The target is a DUF3224 domain-containing protein.

Target sequence: MATHKTFKATASCMSWEEDRSLTNLPRLTPATVKMGLPDFKATLTTYYSMVYLPPKAEGEKAGNAQFTFSDYLEAEDFGGLSGSLITQGRGTFDASTYRVEGRFEIVPSAGTGTLGELFQSGGSGSFGSDEKDPTKVSYEFHTV

Starting binder sequence: SEEEEAFEEVEEQIEELEEEVEEALEEAGGEDAYFSALLDFLRLLKRVLREYYDDYDGSDEEEFFRRMQIFRVVANWAENQFRIYIAQQ

The two are predicted to dock like this:
Amino acid sequence: MATHKTFKATASCMSWEEDRSLTNLPRLTPATVKMGLPDFKATLTTYYSMVYLPPKAEGEKAGNAQFTFSDYLEAEDFGGLSGSLITQGRGTFDASTYRVEGRFEIVPSAGTGTLGELFQSGGSGSFGSDEKDPTKVSYEFHTV
Amino acid sequence: SEEEEAFEEVEEQIEELEEEVEEALEEAGGEDAYFSALLDFLRLLKRVLREYYDDYDGSDEEEFFRRMQIFRVVANWAENQFRIYIAQQ
Repeated sequence: MATHKTFKATASCMSWEEDRSLTNLPRLTPATVKMGLPDFKATLTTYYSMVYLPPKAEGEKAGNAQFTFSDYLEAEDFGGLSGSLITQGRGTFDASTYRVEGRFEIVPSAGTGTLGELFQSGGSGSFGSDEKDPTKVSYEFHTV
Repeated sequence: SEEEEAFEEVEEQIEELEEEVEEALEEAGGEDAYFSALLDFLRLLKRVLREYYDDYDGSDEEEFFRRMQIFRVVANWAENQFRIYIAQQ
């Protein structure tokens, strides 16, 4: 049986394009985000559907969000491999801590290069805000 | 220097937002968990920015400006979250 492999990297956001004039809640807003992952010599372009939520109950904060996304990852040194991957996932933003987290599937057969070969049968992953540096998001990628 | 100017610009952006949030918290009577969490976030962001600048030895200009851009993007994002919240008041 194939051995499960895990790859980890830190990402930081290089650009965030979103219509900032919209303030109604609940609100669906597309966003386009570009992140850098230096450890992989990679860029990650994410297309978000952001759903910003009103507070659900007395005492809960407005500004929480749920989102879905698709990623295009392009890497020169992903554990020594190169190529691209496509992912699809969902996550949350917690306005009480200003932290994000999410999970995704790596789409089978949608990659290129040696990186695409590694994930030919798909995979999964997750991300979360770094505990100490608010500019960093920790990513994990898992083979099937 | 260009590095010092970029740092000061980002630091000022964070501080201006911090001041706006402090005023909003004061207007809310000093008790609002959202504004308090945002202040904590902005103060952490500013601390991390200052620590990075203080540790910068001048050896990699391109990386320095890339880091400043990262801080700007996070600050802009925090401002957007603030505006979403106050529009609901």

All structures and outcomes described here are computational predictions, not measurements.

The first variant carries R67Y and Q88H, and its predicted affinity is lower than that of the starting design, which remains the reference. On binder helix 3, Arg67 forms a salt bridge with target Asp133, whereas tyrosine finds no steady partner. His88 keeps the glutamine's hydrogen bond to the backbone of target Thr23, so the lost charge pair is the likelier cause.

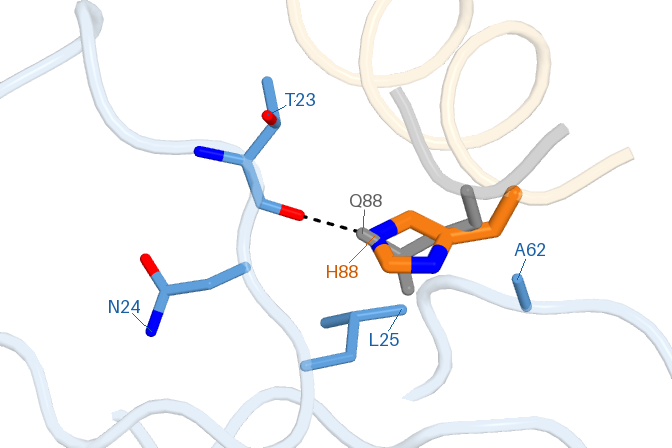
Q88H near target Thr23, Asn24 and Leu25, with the old side chain gray, the new one orange and target residues blue. In every panel, a dashed line is a polar contact in that particular model; some don't hold up in repeat predictions, and the text doesn't count them.

R66E leaves predicted binding about the same and is not kept. Binder Arg66 lies against target Met14, and the glutamate lets go of it, suggesting that this contact contributes little.

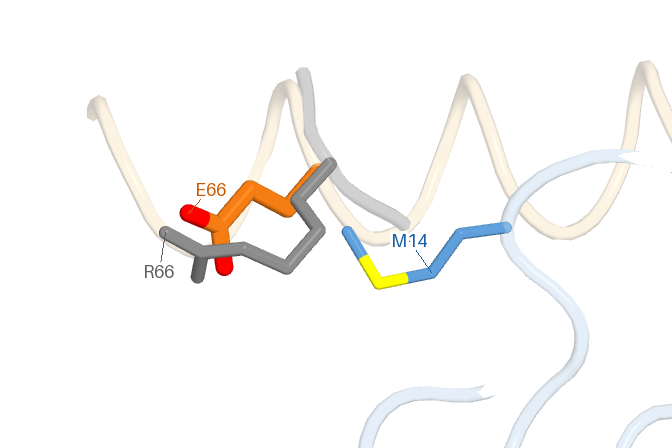
R66E beside target Met14.

With N80G, predicted affinity increases. Binder Asn80 packs against target Arg20, which glycine only grazes, but its helix 3 neighbors take over: Asn76 makes a backbone hydrogen bond to that arginine and Ile84 packs against it. Removing the side chain may give the arginine room to settle along the helix. This variant becomes the reference.

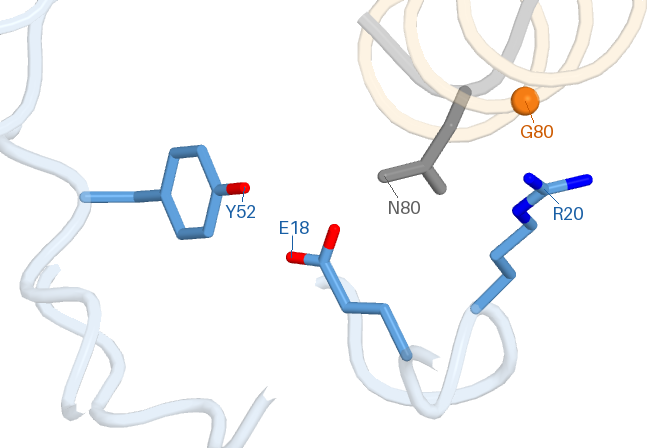
N80G with target Glu18, Arg20 and Tyr52.

Combining L44P and R67P gives a far poorer predicted binder. Pro44 still touches target Pro134, but the salt bridge to target Asp133 goes, as do the new contacts with target Arg20. Proline lacks the amide hydrogen that a helix relies on, so placing one in both helix 2 and helix 3 probably strains the binder itself.

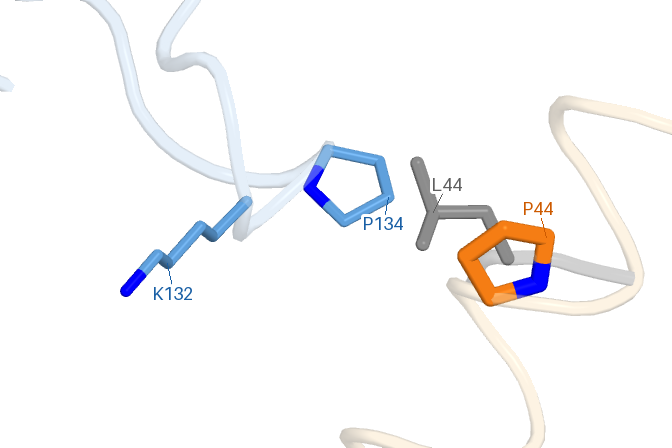
L44P near target Lys132 and Pro134.

R67H with Q81F makes little difference to predicted affinity, and the reference stays. Binder Gln81 only skims the surface, while phenylalanine packs against target Tyr52, Gly63, Phe93 and Tyr98. His67, meanwhile, gives up the salt bridge. Added aromatic packing may offset the lost charge pair, though the swaps cannot be separated here.

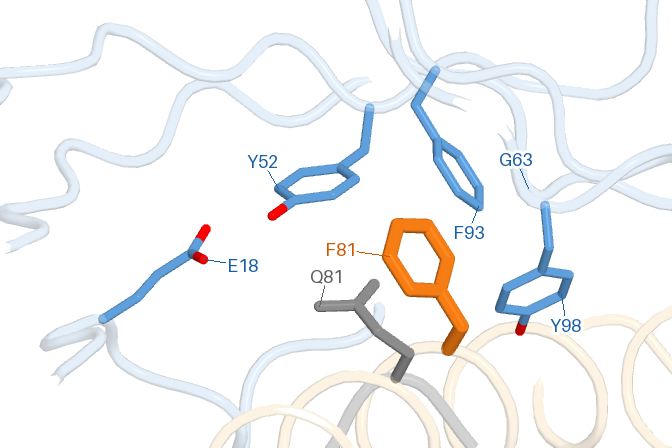
Q81F among target Tyr52, Gly63, Phe93 and Tyr98.

For I70S with W77F, predicted binding is essentially unchanged, and neither is adopted. Binder position 70 trades packing against target Ser12 and Thr135 for a hydrogen bond to the backbone of target Cys13. Phe77 meets the same target aromatics as the tryptophan, Trp16, Phe93 and Tyr98, so a smaller nonpolar ring appears adequate in this combination.

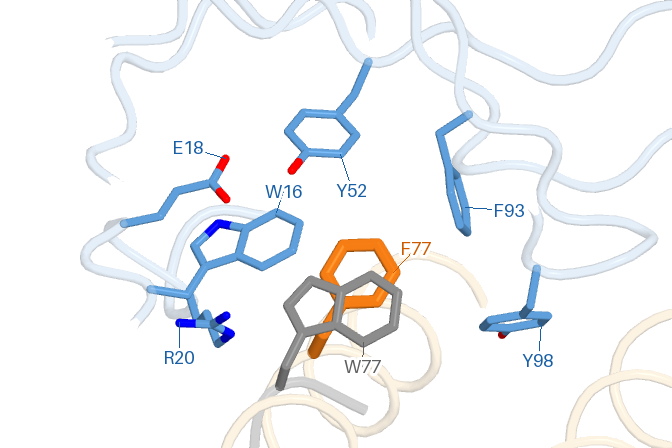
W77F with target Trp16, Phe93 and Tyr98.

The swap Q88V is computed to be neutral and is set aside. Valine rests against target Thr23 and Leu25 as glutamine does, so this end of helix 3 seems not to need the amide.

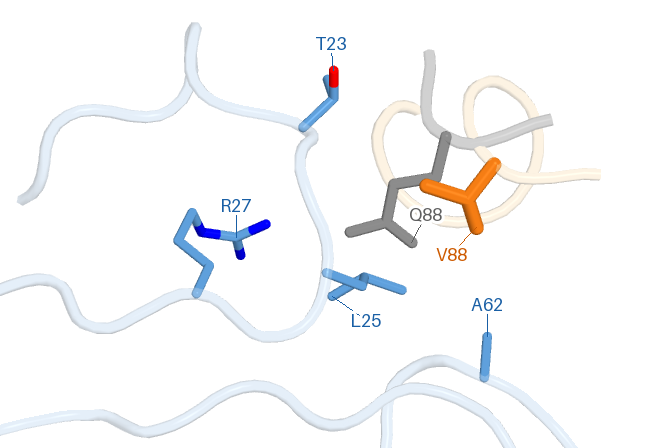
Q88V beside target Thr23 and Leu25.

Predicted binding is far weaker with I70K and V73A. In the reference, binder Ile70 covers target Ser12 and Thr135, and binder Val73 lies along the target strand from Cys13 to Ser15. The variant cannot be placed reliably, so its contacts are unknown. Adding a charge while trimming a nonpolar neighbor plausibly spoils the fit of helix against strand.

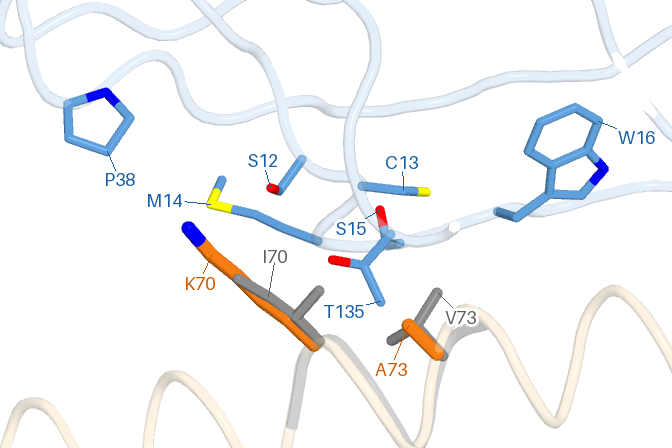
I70K and V73A laid onto the reference pose, beside target Ser12 to Trp16 and Thr135.

R67S on its own lowers predicted affinity. The short, neutral serine makes no lasting contact where arginine pairs with target Asp133. As a single swap, it is the cleanest evidence that the salt bridge helps this reference, despite the like charge of target Lys136 nearby.

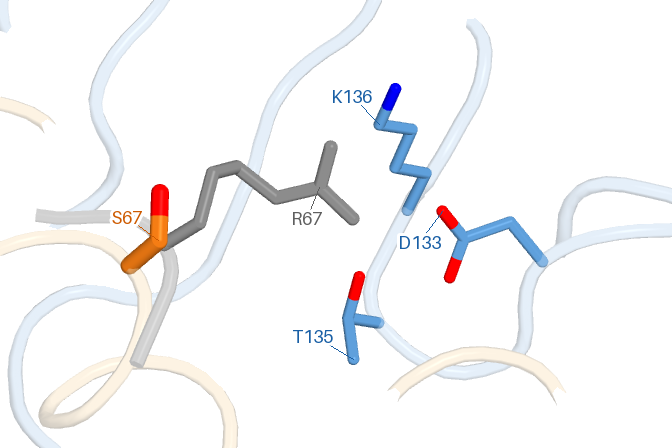
R67S with target Asp133, Thr135 and Lys136.

The W77Y variant is a poorer predicted binder. Tyrosine holds on to target Trp16 and Phe93 but not Tyr98, and binder Asn76 and Ile84 lose target Arg20. New hydrogen bonds elsewhere do not make up for this. Since phenylalanine reaches all three aromatics, albeit alongside another swap, the polar hydroxyl may be more at fault than the smaller ring.

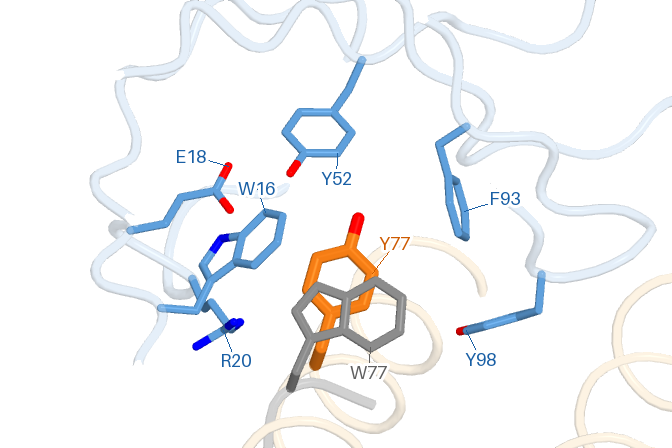
W77Y among target Trp16, Arg20, Phe93 and Tyr98.

Together, F41H and L44R on helix 2 are computed to be favorable. His41 packs against target Tyr98 and Pro134 as phenylalanine does. Arg44 preserves the leucine's contact with target Pro134 and adds a hydrogen bond to the backbone of target Glu131. Arginine suits such a loop, offering a nonpolar stem for the proline and a polar tip for the backbone. Contacts also rearrange elsewhere, with binder Gln69 and Gln81 bonding to the target backbone at Met14 and Gly63, and binder Tyr34 leaving target Tyr98. Neither swap can be credited alone, and both enter the reference.

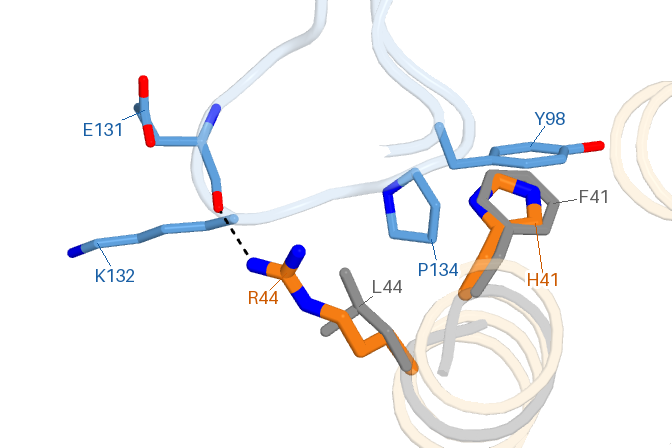
F41H and L44R with target Tyr98, Glu131 and Pro134.

L38F with Q81S sharply decreases predicted affinity. Binder Leu38 and Gln81 both lean on target Tyr98 in the reference, and the glutamine also engages target Gly63 and Phe93. No dependable binding mode emerges for the variant, so crowding by phenylalanine and a gap left by serine are only possible explanations.

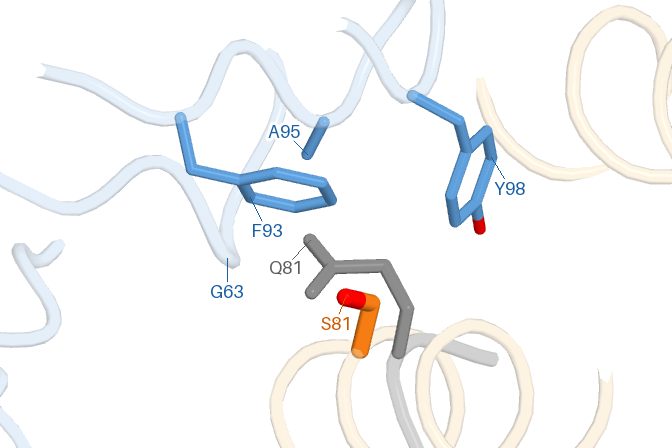
Q81S near target Gly63, Phe93 and Tyr98.

With W77V, predicted binding is much weaker. Binder Trp77 spans target Trp16, Arg20, Phe93 and Tyr98, of which valine reaches only Trp16, and binder Gln81 loses its hydrogen bond to target Gly63. Hydrophobicity alone appears insufficient here: bridging this aromatic cluster seems to take a broad, flat ring.

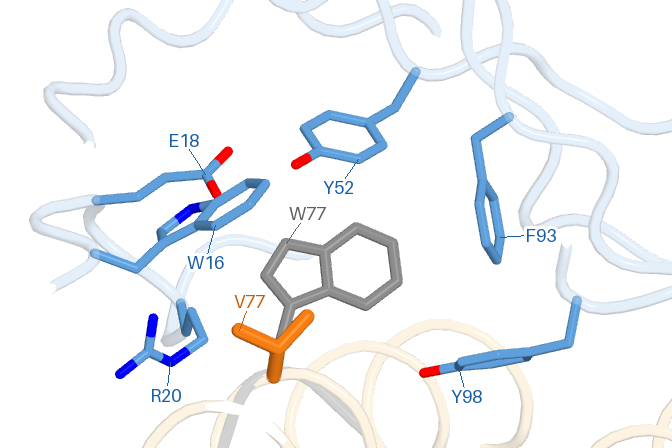
W77V with target Trp16, Arg20, Phe93 and Tyr98.

Pairing Y34F with I84D yields a better predicted binder, which becomes the reference. Binder Ile84 packs against target Tyr52 and Ala62, whereas aspartate forms salt bridges with target Arg20 and Arg27, a natural match for this basic patch. Binder Gln81 also moves its hydrogen bond from target Gly63 to Arg20. On helix 2, Phe34 gives up the tyrosine's packing and hydrogen bond with target Lys61, keeps target Ala95 and picks up target Tyr98. The charge pairing is an attractive explanation, but the repacked ring may contribute too.

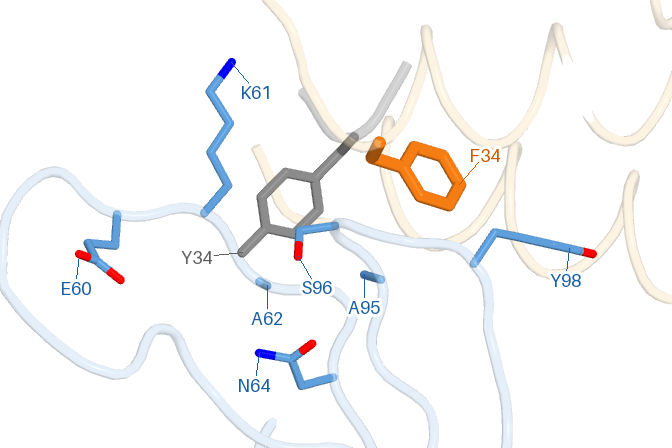
Y34F near target Lys61, Ala95 and Tyr98.

Predicted affinity holds steady with R67E and Q88A, and the reference is retained. Ala88 loosens the glutamine's contact with target Leu25, and Glu67 has no stable partner. In this reference binder Arg67 no longer pairs with target Asp133 and merely brushes Thr135, which probably explains why reversing its charge is tolerated.

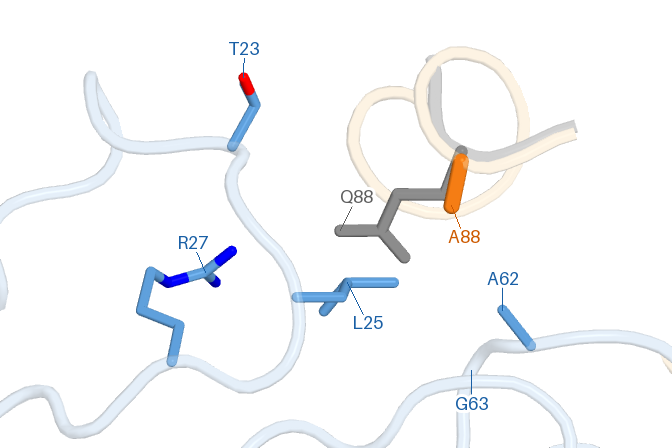
Q88A with target Thr23, Leu25 and Ala62.

F71M with V74E gives a comparable predicted binder and is not carried forward. Both new side chains pack against target Thr135, like those they replace, with contacts gained and lost elsewhere. This spot may be open enough for glutamate to pack with its stem while keeping its charge in solvent.

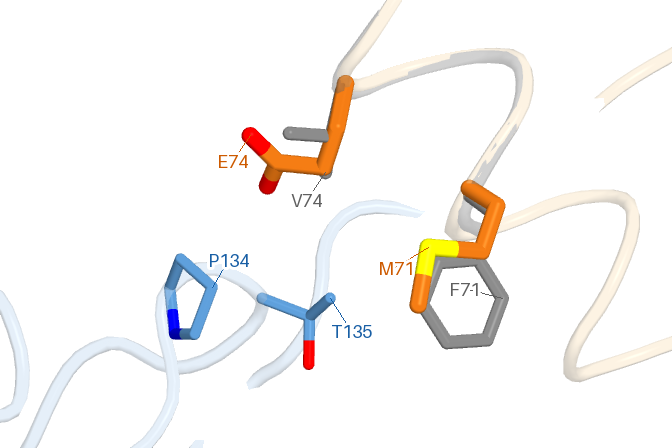
F71M and V74E beside target Pro134 and Thr135.

R44E with R67A is computed to be strongly unfavorable. The complex is too uncertain to read new contacts from. Because binder position 67 has just tolerated glutamate, suspicion falls on position 44, where an acid cannot donate the hydrogen bond to target Glu131 and may be repelled by that residue and its neighbor Asp133.

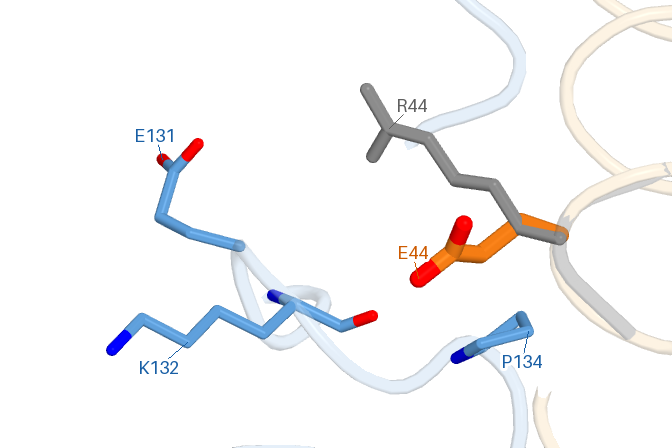
R44E laid onto the reference pose, near target Glu131, Lys132 and Pro134.

The variant with R44F and Y85W has far lower predicted affinity. Phe44 packs along target Lys132, Asp133 and Pro134 but cannot hydrogen-bond to Glu131. Trp85 keeps target Ala62 and loses Lys61, while binder Phe34 comes off target Tyr98. Even the return of binder Arg67's salt bridge does not compensate. Extra packing seems a poor substitute for the hydrogen bond, although the bulkier Trp85 may share the blame.

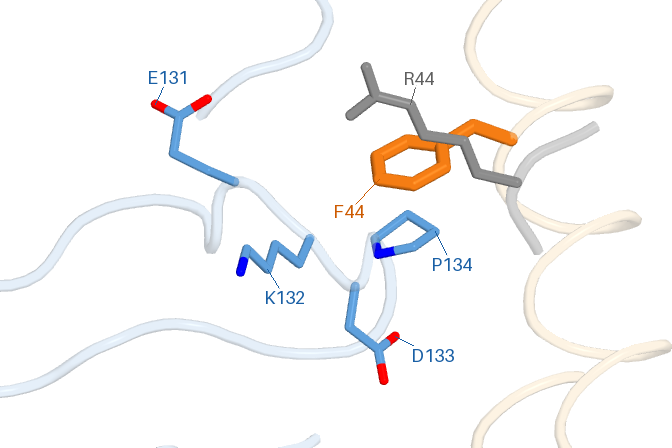
R44F along target Glu131 to Pro134.

R44K with A78D greatly weakens predicted binding. Lys44 keeps the positive charge, yet loses the bond to target Glu131 and scarcely reaches Pro134. Asp78, like the alanine, only grazes target Tyr98, but puts a charge beside its ring. The binder shifts, and its residues 33, 34 and 37 lose contacts with target Ser96 to Tyr98. Either swap could drive that movement.

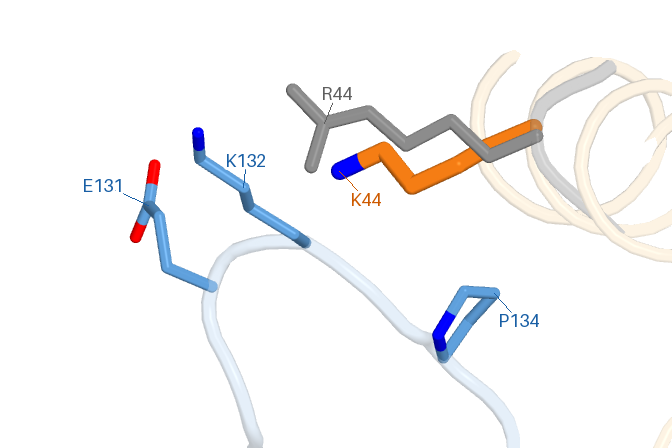
R44K with target Glu131, Lys132 and Pro134.

The best design carries Y34F, F41H, L44R, N80G and I84D. Its predicted binding is far stronger than that of the starting design, and its interface is modelled with confidence.

Final binder sequence: SEEEEAFEEVEEQIEELEEEVEEALEEAGGEDAFFSALLDHLRRLKRVLREYYDDYDGSDEEEFFRRMQIFRVVANWAEGQFRDYIAQQ

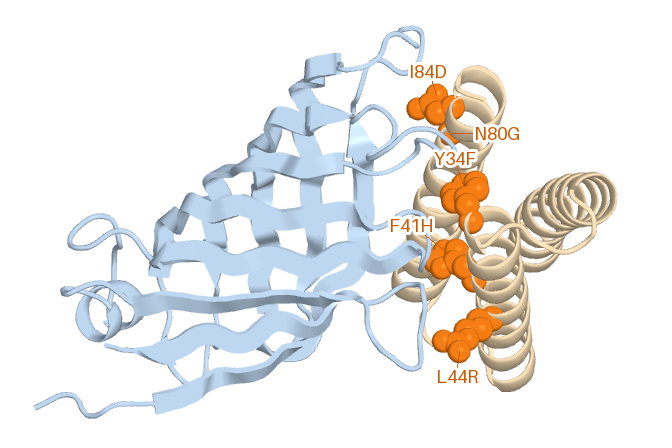
The final complex, with the target pale blue, the binder pale orange and side chains that differ from the start as orange spheres.

The predictions favor a binder built around a large aromatic at position 77, facing target Trp16, Phe93 and Tyr98. Tryptophan serves, and phenylalanine may. Around it, the favored design keeps Phe34, Leu38 and His41 against target Tyr98, and Ile70 and Val73 along the target strand from Ser12 to Ser15. Polar contacts flank this core: binder Arg44 reaches the backbone of target Glu131 while packing against Pro134, and binder Asp84 pairs with target Arg20 and Arg27, with glycine at binder position 80 apparently making room. Of the retained swaps, only the glycine is tested alone.

Binder positions 66, 71, 74 and 88 look more forgiving, as does 67 once its salt bridge has lapsed. The predictions argue against valine or tyrosine at 77 and, on the evidence of paired swaps, against prolines in the helices, replacing Arg44, or introducing lysine at 70 with alanine at 73, or phenylalanine at 38 with serine at 81.